User: How can a small helical protein cover a greasy surface while also satisfying the polar groups around it? The target is a bacterial STAS/SEC14 domain-containing protein, and the starting design is a 67-residue minibinder.

Target: MANRIFLNQDNIVEAVIEGEQTYMTFDNLTMDAQALLVQLQKEGKPRLGLIDITNQKNFTADTNRAAMQILESLNYDKVAIFGAKTLLTEVTKAIILAMGKTNNTKIFPDRDSAVAWLKSTE

Starting binder: SSEDDAIEELRRRLERAVRDTDEDSDEIVSIFFNVLIIIFFFFGDSTSKRTRKVANVIAEVAEEAAR

This is the structural model for those sequences.
């Protein structure tokens, strides 16, 4: 099982998160996302992200300190997330609020509602 | 401030989630780690004080849960 990230036919950076995540999988995702966002910016297109966490699996982390020190700035204009179960949905909403990102980041019950919001001008 | 209020509410909700879940501590830590990756991957301005405060709260609650 491996993550997938690609520019879909709506010109949205679509990330499908699958299975266990490690520092290496996170680093690879970040590098690939950044390349796609640079491409969109060069083409004068909005930088939209769609994050599918339906098949995301939990894993035991020995420590989170090193992972938190590996940070990249990804400059999305809007980000939509879908596929979360109840507990993860409520935690994700609390984090979006704590980050002050409620205007440009939202979580949705399904892909179609997420895509519709990403394509809206609001 | 409203930022500090939101961050303190985040801590309370994370602590409640840990307390209320039937999952063992390893699964709870994995959930928080996955959420942290999502935050840094898709929202990360690592130089922002707000981002660092949120990351620290998540890490603190995760470390307490893993104890």
């Amino acid at each position: 099982m491996a993550n997938r990230i690609f520019l879909n036919q709506d010109n949205i950076v679509e990330a499908v998160i699958e299975g266990e995540q490690t520092y290496m999988t996170f680093d690879n995702l970040t590098m690939d996302a950044q390349a796609l966002l640079v491409q969109l910016q060069k083409e004068g297109k909005p930088r939209l992200g769609l994050i599918d966490i339906t098949n995301q699996k939990n894993f035991t982390a020995d420590t989170n300190r090193a992972a938190m020190q590996i940070l990249e700035s990804l400059n999305y204009d809007k980000v939509a997330i879908f596929g979360a179960k109840t507990l993860l949905t409520e935690v994700t909403k609390a984090i979006i609020l704590a980050m002050g990102k409620t205007n440009n980041t939202k979580i949705f019950p399904d892909r179609d509602s997420a895509v519709a919001w990403l394509k809206s001008t609001e | 401030s409203s930022e500090d209020d939101a961050i303190e509410e985040l801590r309370r909700r994370l602590e409640r989630a840990v307390r209320d879940t039937d999952e063992d501590s390893d699964e709870i830590v994995s959930i928080f780690f996955n959420v942290l990756i999502i935050i840094f991957f898709f929202f990360g301005d690592s130089t922002s004080k707000r981002t660092r405060k949120v990351a620290n709260v998540i890490a603190e609650v995760a470390e307490e849960a893993a104890r």

Advisor: It has to match both shape and polarity. The binder's second helix lies among hydrophobic target residues such as Phe26, Leu88 and Ile95, with the polar Gln56 and Asn58 nearby. All structures and outcomes here are computed, not measured, with each mutation's effect inferred from a predicted interface. Mutated residues are the binder's, and the partners they touch are the target's.

User: Round one makes Val35Gly, Ile38Leu and Ala55Trp. Val35 packs against Leu88 and Ile95, Ile38 against Ile53, and Ala55 grazes Met68. How would you characterise the outcome?

Advisor: Predicted binding improves, making this the baseline. Leu38 reaches Leu88 as well as Ile53, Trp55 rests on Met68, and Gly35 makes only light contact. Removing the valine may let the helix settle closer, though no mutation is isolated.

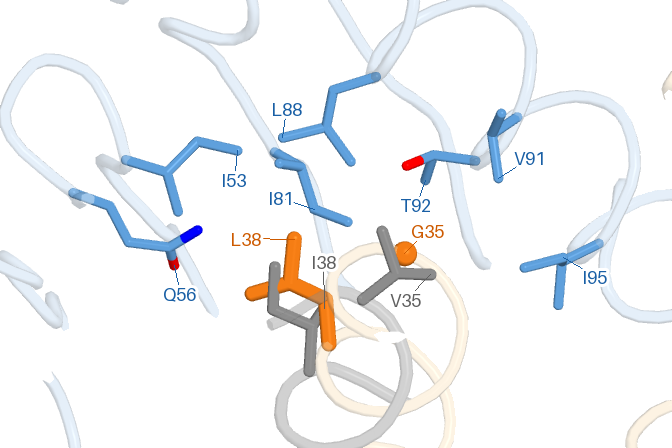
Ile38Leu and Val35Gly near target Ile53, Leu88 and Ile95, with old side chains gray, new ones orange and target residues blue. Here and below, any dashes link polar atoms that lie close in one sampled model; the text counts only contacts that most of the models share.

User: Next are Asn34Thr, Phe42Ala and Phe43Ala. Asn34 hydrogen-bonds to Gln56, Phe42 contacts Ile51 and Tyr76, and Phe43 contacts Val79 and Thr105. Is binding gained or reduced?

Advisor: Neither, in the prediction, so the baseline stays. The binder shifts and both alanines make little contact, while Thr34 keeps the hydrogen bond and adds Leu88 and Thr92. Either the rings contribute little or threonine compensates.

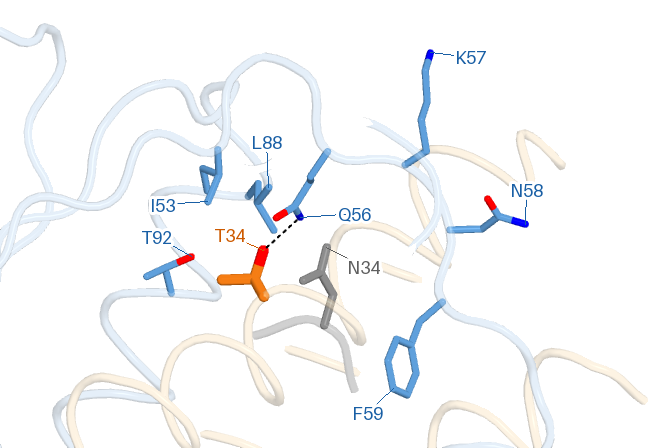
Asn34Thr beside target Gln56, Leu88 and Thr92.

User: Is binding lost with Ile28Ala, Phe33Asp and Arg50Asn? Ile28 brushes Leu87, Phe33 lies against Asn64, and Arg50 contacts Met99 and bonds to Ala98's backbone.

Advisor: Yes, predicted binding declines. The binder moves, and none of the replacements makes firm contact. Asparagine is probably too short to do the arginine's job, and aspartate cannot replace a ring's packing.

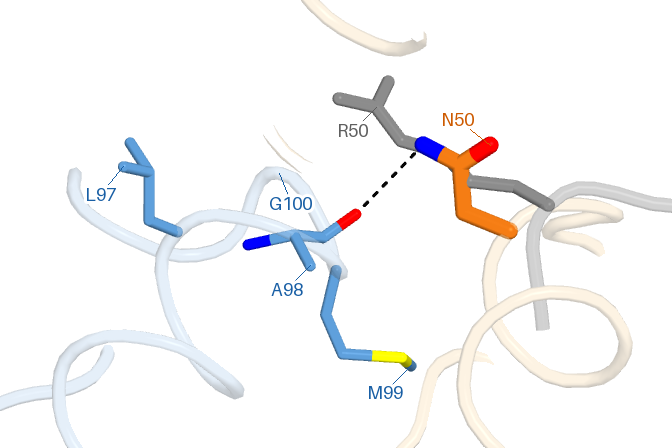
Arg50Asn near target Ala98 and Met99.

User: Choose a label for Leu36Glu, Phe41Asn, Phe43Arg and Arg50Glu. Leu36 skims Ile95, Phe41 sits among Phe26, Leu29, Thr30, Leu71 and Leu74, and the other two are as before.

Advisor: Strongly detrimental, by prediction. No reliable placement emerges, so there are no new contacts to read. Putting polar and charged groups against hydrophobic surface is a plausible cause.

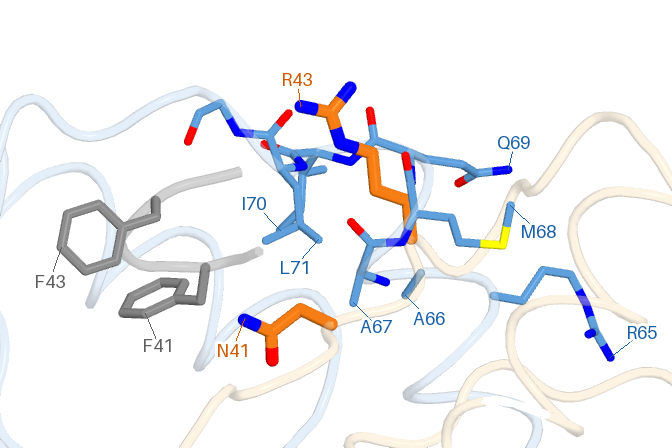
Phe41Asn and Phe43Arg, overlaid on the earlier pose, with target Ala67, Met68 and Leu71.

User: Would Arg13Ala, Asn34Ser and Trp55Ala make the complex more or less stable? Arg13 lies on Ala94 and Leu97, Asn34 bonds to Gln56, and Trp55 covers Met68.

Advisor: Less stable, as modelled. Ser34 loses the hydrogen bond, Ala55 leaves Met68, and Ala13 only grazes Ala94. Each truncation gives something up, so the cost may be shared.

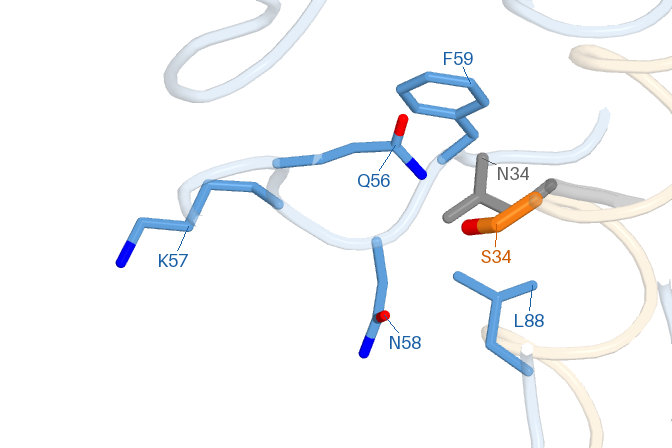
Asn34Ser near target Gln56, Asn58 and Phe59.

User: Characterise Leu14Tyr, Ile28Phe and Phe43Pro. Leu14 packs against Val91, Ile28 brushes Leu87, and Phe43 meets Val79 and Thr105.

Advisor: Predicted binding is impaired. Tyr14 keeps Val91, Phe28 finds no lasting partner, and Pro43 reaches Tyr76, Val79 and Asn104 as the binder shifts. Proline may distort the helix end, but the contacts don't settle the cause.

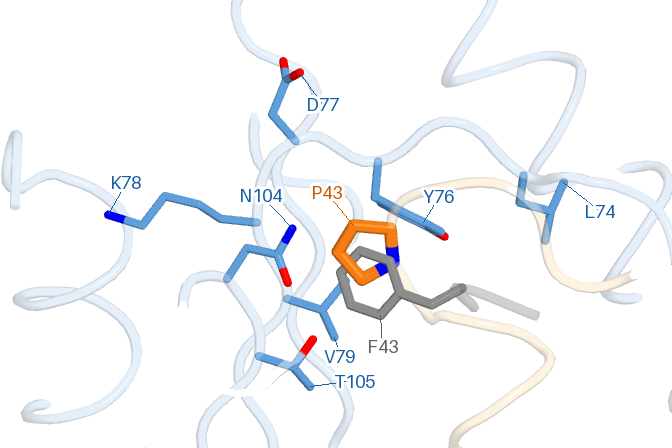
Phe43Pro beside target Tyr76, Val79 and Asn104.

User: Ser30 contacts Asn58 and bonds to Phe59's backbone, while Ile37 sits among Phe26, Phe59, Asn64 and Ala67. Do Ser30Asn and Ile37Val gain or reduce binding?

Advisor: Neither; predicted binding is about unchanged. Val37 keeps the same partners, suggesting that a smaller hydrophobe suffices. Asn30 loses the hydrogen bond at no evident cost.

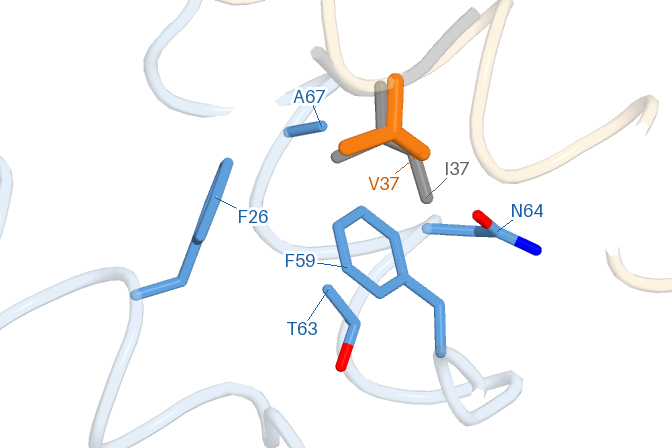
Ile37Val among target Phe26, Phe59, Asn64 and Ala67.

User: Is binding lost if Ser30Ile and Phe43Gln replace that same serine and the ring on Val79 and Thr105?

Advisor: No, it's predicted to be preserved, and the baseline stands. Ile30 has no consistent contact, and Gln43 only skims Met99 and Lys101. Neither original side chain seems essential.

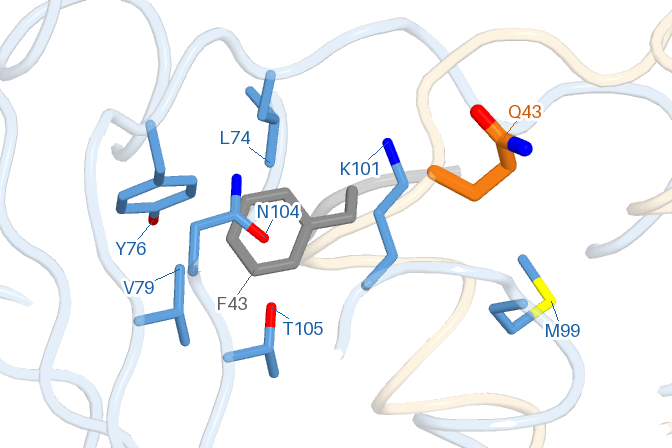
Phe43Gln near target Met99 and Lys101.

User: Which label fits Leu14Gln and Thr21Trp? Leu14 rests on Val91, and Thr21, in a loop, on Leu87.

Advisor: Detrimental, the prediction says. Trp21 still meets Leu87, but Gln14 nearly lets go of Val91 and the binder shifts. Lost hydrophobic packing or the bulky indole could be responsible.

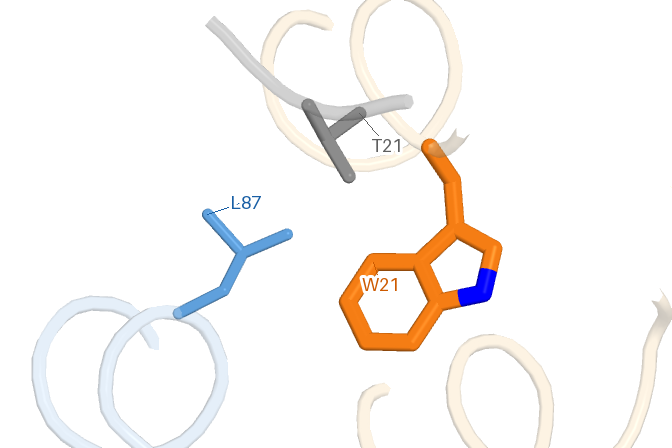
Thr21Trp beside target Leu87.

User: Is the complex more or less stable with Ala17Tyr, Ile31Val and Phe43His? Ala17 grazes Leu87, Ile31 contacts Leu87 and Leu88, and Phe43 still meets Val79 and Thr105.

Advisor: About equally stable in the model, so nothing carries forward. Tyr17 and Val31 reach Val91, and His43 bonds to Thr105 and Asn104's backbone. The binder's Arg13 and Thr21 lose their packing, perhaps cancelling those gains.

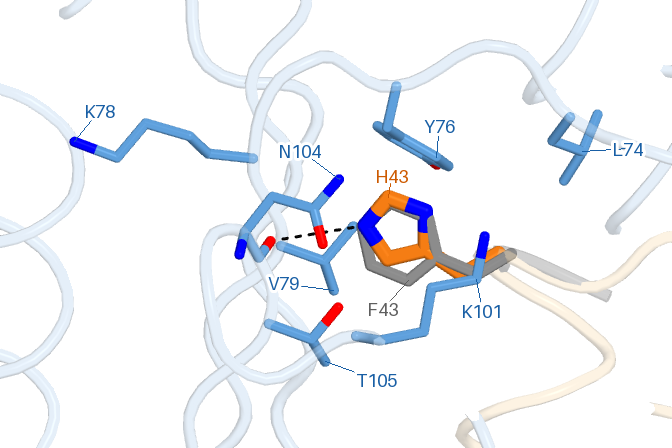
Phe43His near target Val79, Asn104 and Thr105.

User: Characterise Ile37Phe, Ile39Val and Phe43Val. Ile37 sits by Phe26 and Phe59, Ile39 against Thr92, Ile95 and Ile96, and Phe43 against Val79 and Thr105.

Advisor: Improved binding is predicted, and all three enter the baseline. Phe37 extends to Leu71, Val39 keeps both isoleucines, and Val43 meets Lys101 and Thr105. The ring may fill its hydrophobic hollow better while the valines ease crowding.

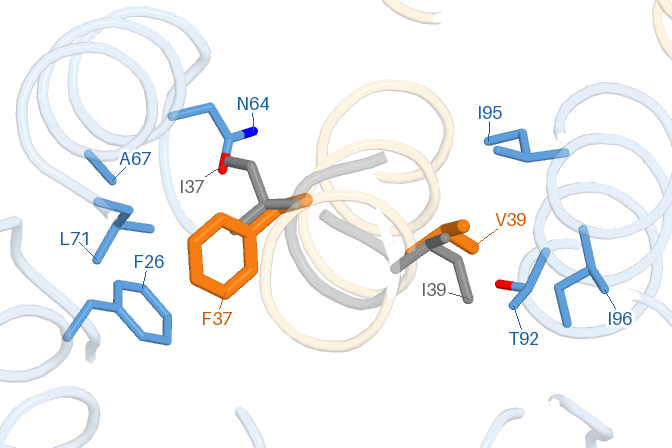
Ile37Phe and Ile39Val with target Phe26, Leu71, Ile95 and Ile96.

User: Now Ala6Arg, Ser30Asp, Asn34Thr and Val43Ala. Ala6 brushes Ala98, Ser30 contacts Asn58, Asn34 bonds to Gln56, and Val43 touches Lys101 and Thr105. Gained or reduced?

Advisor: Gained, by prediction, giving a new baseline. Arg6 packs against Ala98, Asp30 against Phe59, and Ala43 against Thr105. Thr34 bonds to Phe59's backbone while touching Asn58 and Leu88, which seems to suit this partly polar spot. Its earlier appearance brought no net gain, so it can't take sole credit.

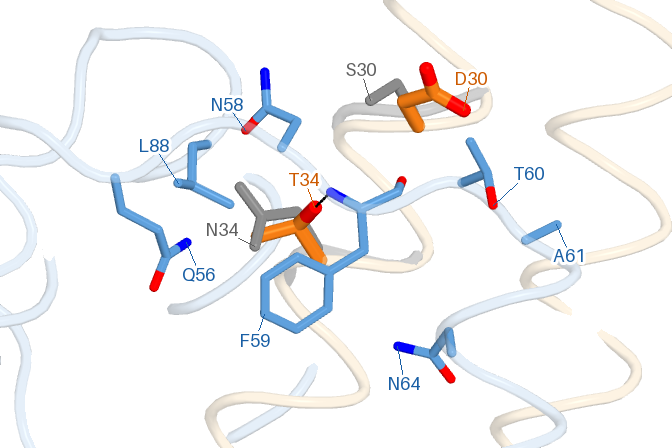
Asn34Thr and Ser30Asp beside target Asn58, Phe59 and Leu88.

User: Is binding lost with Leu36Ser, Arg50Met and Val54Met? Leu36 now bridges Met68 and Ile95, Arg50 bonds to Met99's backbone, and Val54 lightly touches Ile95, Ala98 and Met99.

Advisor: Yes, predicted binding falls sharply, leaving no trustworthy pose. Serine is probably too small and polar to form that bridge, and methionine's side chain cannot donate arginine's hydrogen bond.

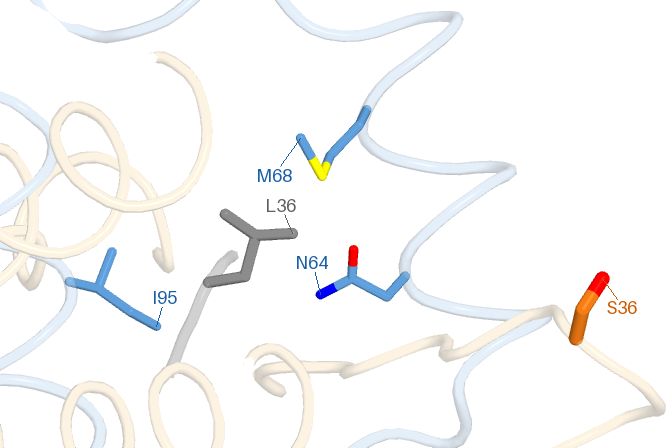
Leu36Ser, overlaid on the earlier pose, near target Met68 and Ile95.

User: Label Ile31Val, Phe37Tyr and Leu38Ala. Ile31 contacts Leu87 and Leu88, Phe37 contacts Phe26, Phe59, Ala67 and Leu71, and Leu38 spans Ile53 and Leu88.

Advisor: Severely detrimental, as computed. Tyr37 bonds to Asn64 but loses Leu71, and Ala38 keeps only Ile53. Val31 adds Val91 and was tolerated earlier, so a buried hydroxyl or a cavity at position 38 seems the likelier cause.

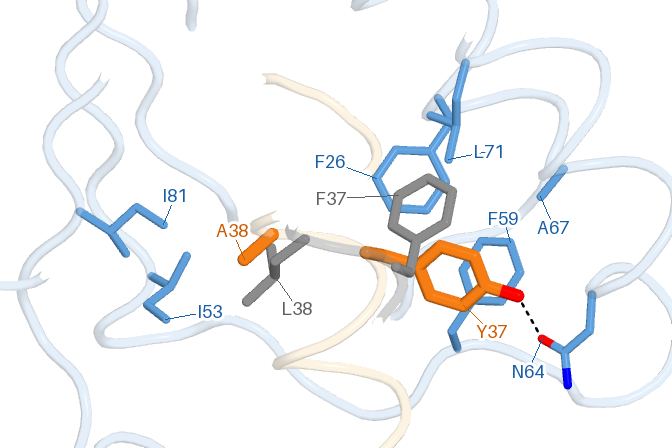
Phe37Tyr and Leu38Ala among target Ile53, Asn64 and Leu71.

User: Would Glu9Gln and Thr34Ile leave the complex more or less stable? Glu9 grazes Leu97, and Thr34 contacts Asn58 and Leu88 while bonding to Phe59's backbone.

Advisor: Much less stable, in the prediction. Gln9 has no regular partner, and Ile34 packs against Phe59 and Leu88 without the hydrogen bond. Leaving that backbone group unsatisfied is the likelier cost, since Glu9 made so little contact.

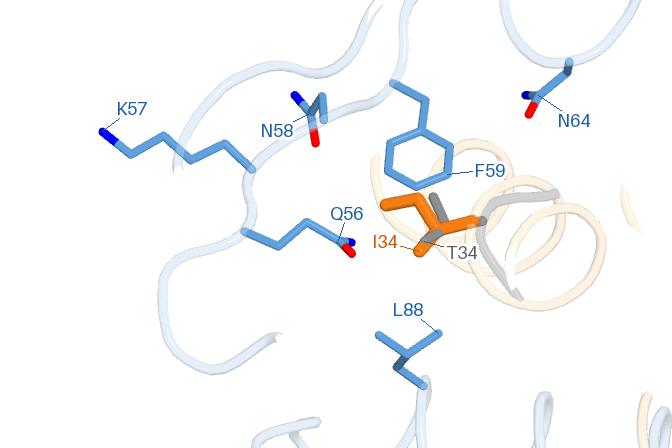
Thr34Ile near target Asn58, Phe59 and Leu88.

User: Characterise Leu14Arg and Thr51Tyr. Leu14 sits on Val91, and Thr51 skims Met68 and Met99.

Advisor: Predicted binding is badly impaired, with no dependable arrangement of the chains. A charge against Val91 could be costly, or tyrosine may not fit by the methionines.

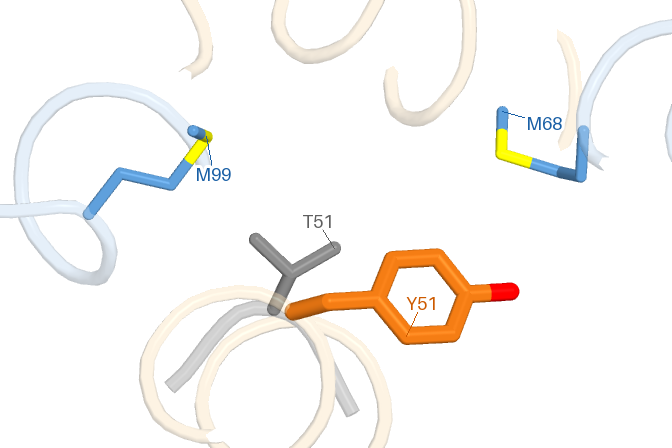
Thr51Tyr near target Met68 and Met99.

User: Do Leu10Phe, Phe37Met and Phe42Val gain or reduce binding? Leu10 contacts Ala94, Ile95 and Ala98, Phe37 is as before, and Phe42 contacts Phe26, Leu29, Ile51 and Leu74.

Advisor: Neither; the prediction is about level and the baseline remains. Phe10 and Met37 keep their predecessors' partners, while Val42 touches Ile51 and Val79. These sites appear to accept several hydrophobic shapes.

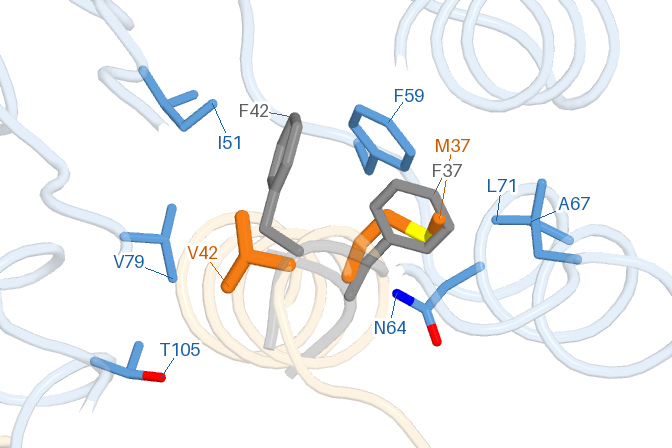
Phe37Met and Phe42Val with target Ile51, Phe59, Leu71 and Val79.

User: Is binding lost with Ala43Gly and Ile58Leu? Ala43 touches Thr105, and Ile58 touches Ile95.

Advisor: No, it's predicted to be gained, and both join the baseline. Leu58 keeps Ile95. The backbones of Gly43 and the binder's Gly44 bond to target Lys101, as does binder Ser46, while binder Asp45 bonds to target Ser73. Glycine may let this turn approach more closely, though leucine could contribute.

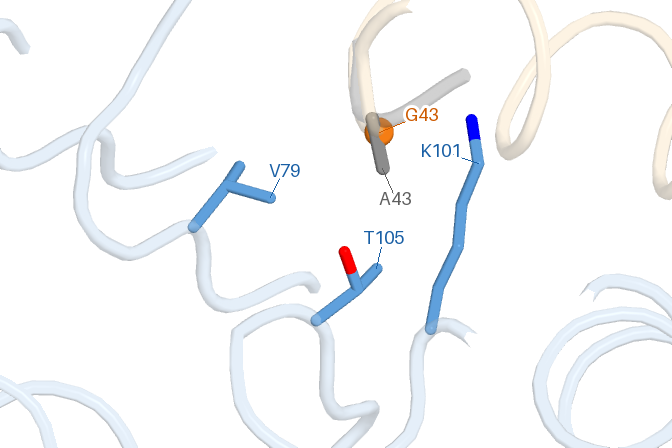
Ala43Gly near target Lys101 and Thr105.

User: Which label suits Asp30Val and Leu38Ala? Asp30 lies against Phe59, and Leu38 against Ile53.

Advisor: Strongly detrimental, as modelled. Val30 meets Asn58 and Ala38 still touches Ile53, but the binder shifts and its Thr34 loses the bond to Phe59. Leu38Ala has now featured in two large declines, suggesting that leucine's bulk matters, although it never changed alone.

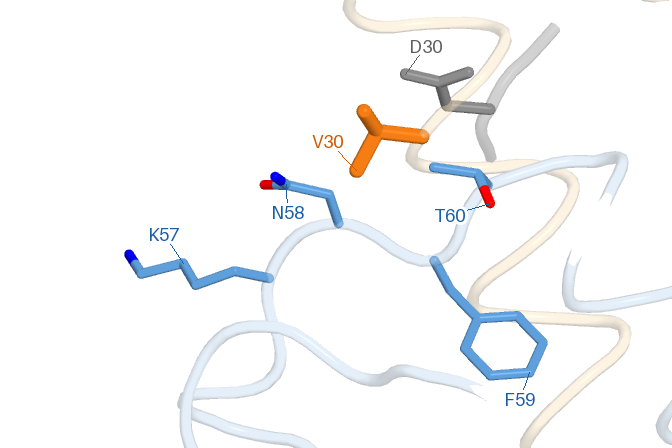
Asp30Val beside target Asn58 and Phe59.

User: Which design is best overall, and what does this target want?

Advisor: The baseline carrying Ala43Gly and Ile58Leu is best. It has a confidently modelled interface and is predicted to bind far better than the start.

Final binder: SSEDDRIEELRRRLERAVRDTDEDSDEIVDIFFTGLFLVFFFGGDSTSKRTRKVWNVLAEVAEEAAR

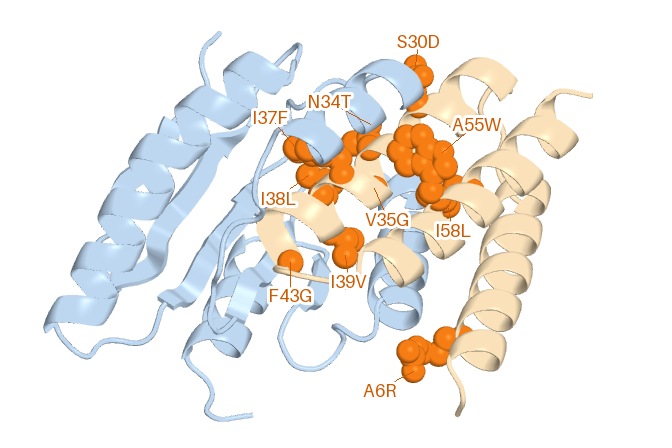
The final complex, with the target pale blue, the binder pale orange and side chains that differ from the start as orange spheres.

The predictions favor a hydrophobic second helix on the binder: Leu36 across target Met68 and Ile95, Phe37 and Phe41 by Phe26 and Leu71, and Leu38 on Ile53. From the flanking helices, they favor Leu14 on Val91 and Trp55 on Met68. Binder positions 10, 37 and 42 accept other nonpolar side chains, and position 43 needs no ring, with glycine accompanying added hydrogen bonds to the target.

They also favor polar groups that reach the target's backbone, Thr34 at Phe59 and Arg50 at Met99. Since mutations always came in groups, the cautions are inferences: avoid polar or charged residues at binder positions 14, 36 and 41, alanine at 38, tyrosine at 37, proline at 43, and replacements that give up the hydrogen bonds at 34 and 50.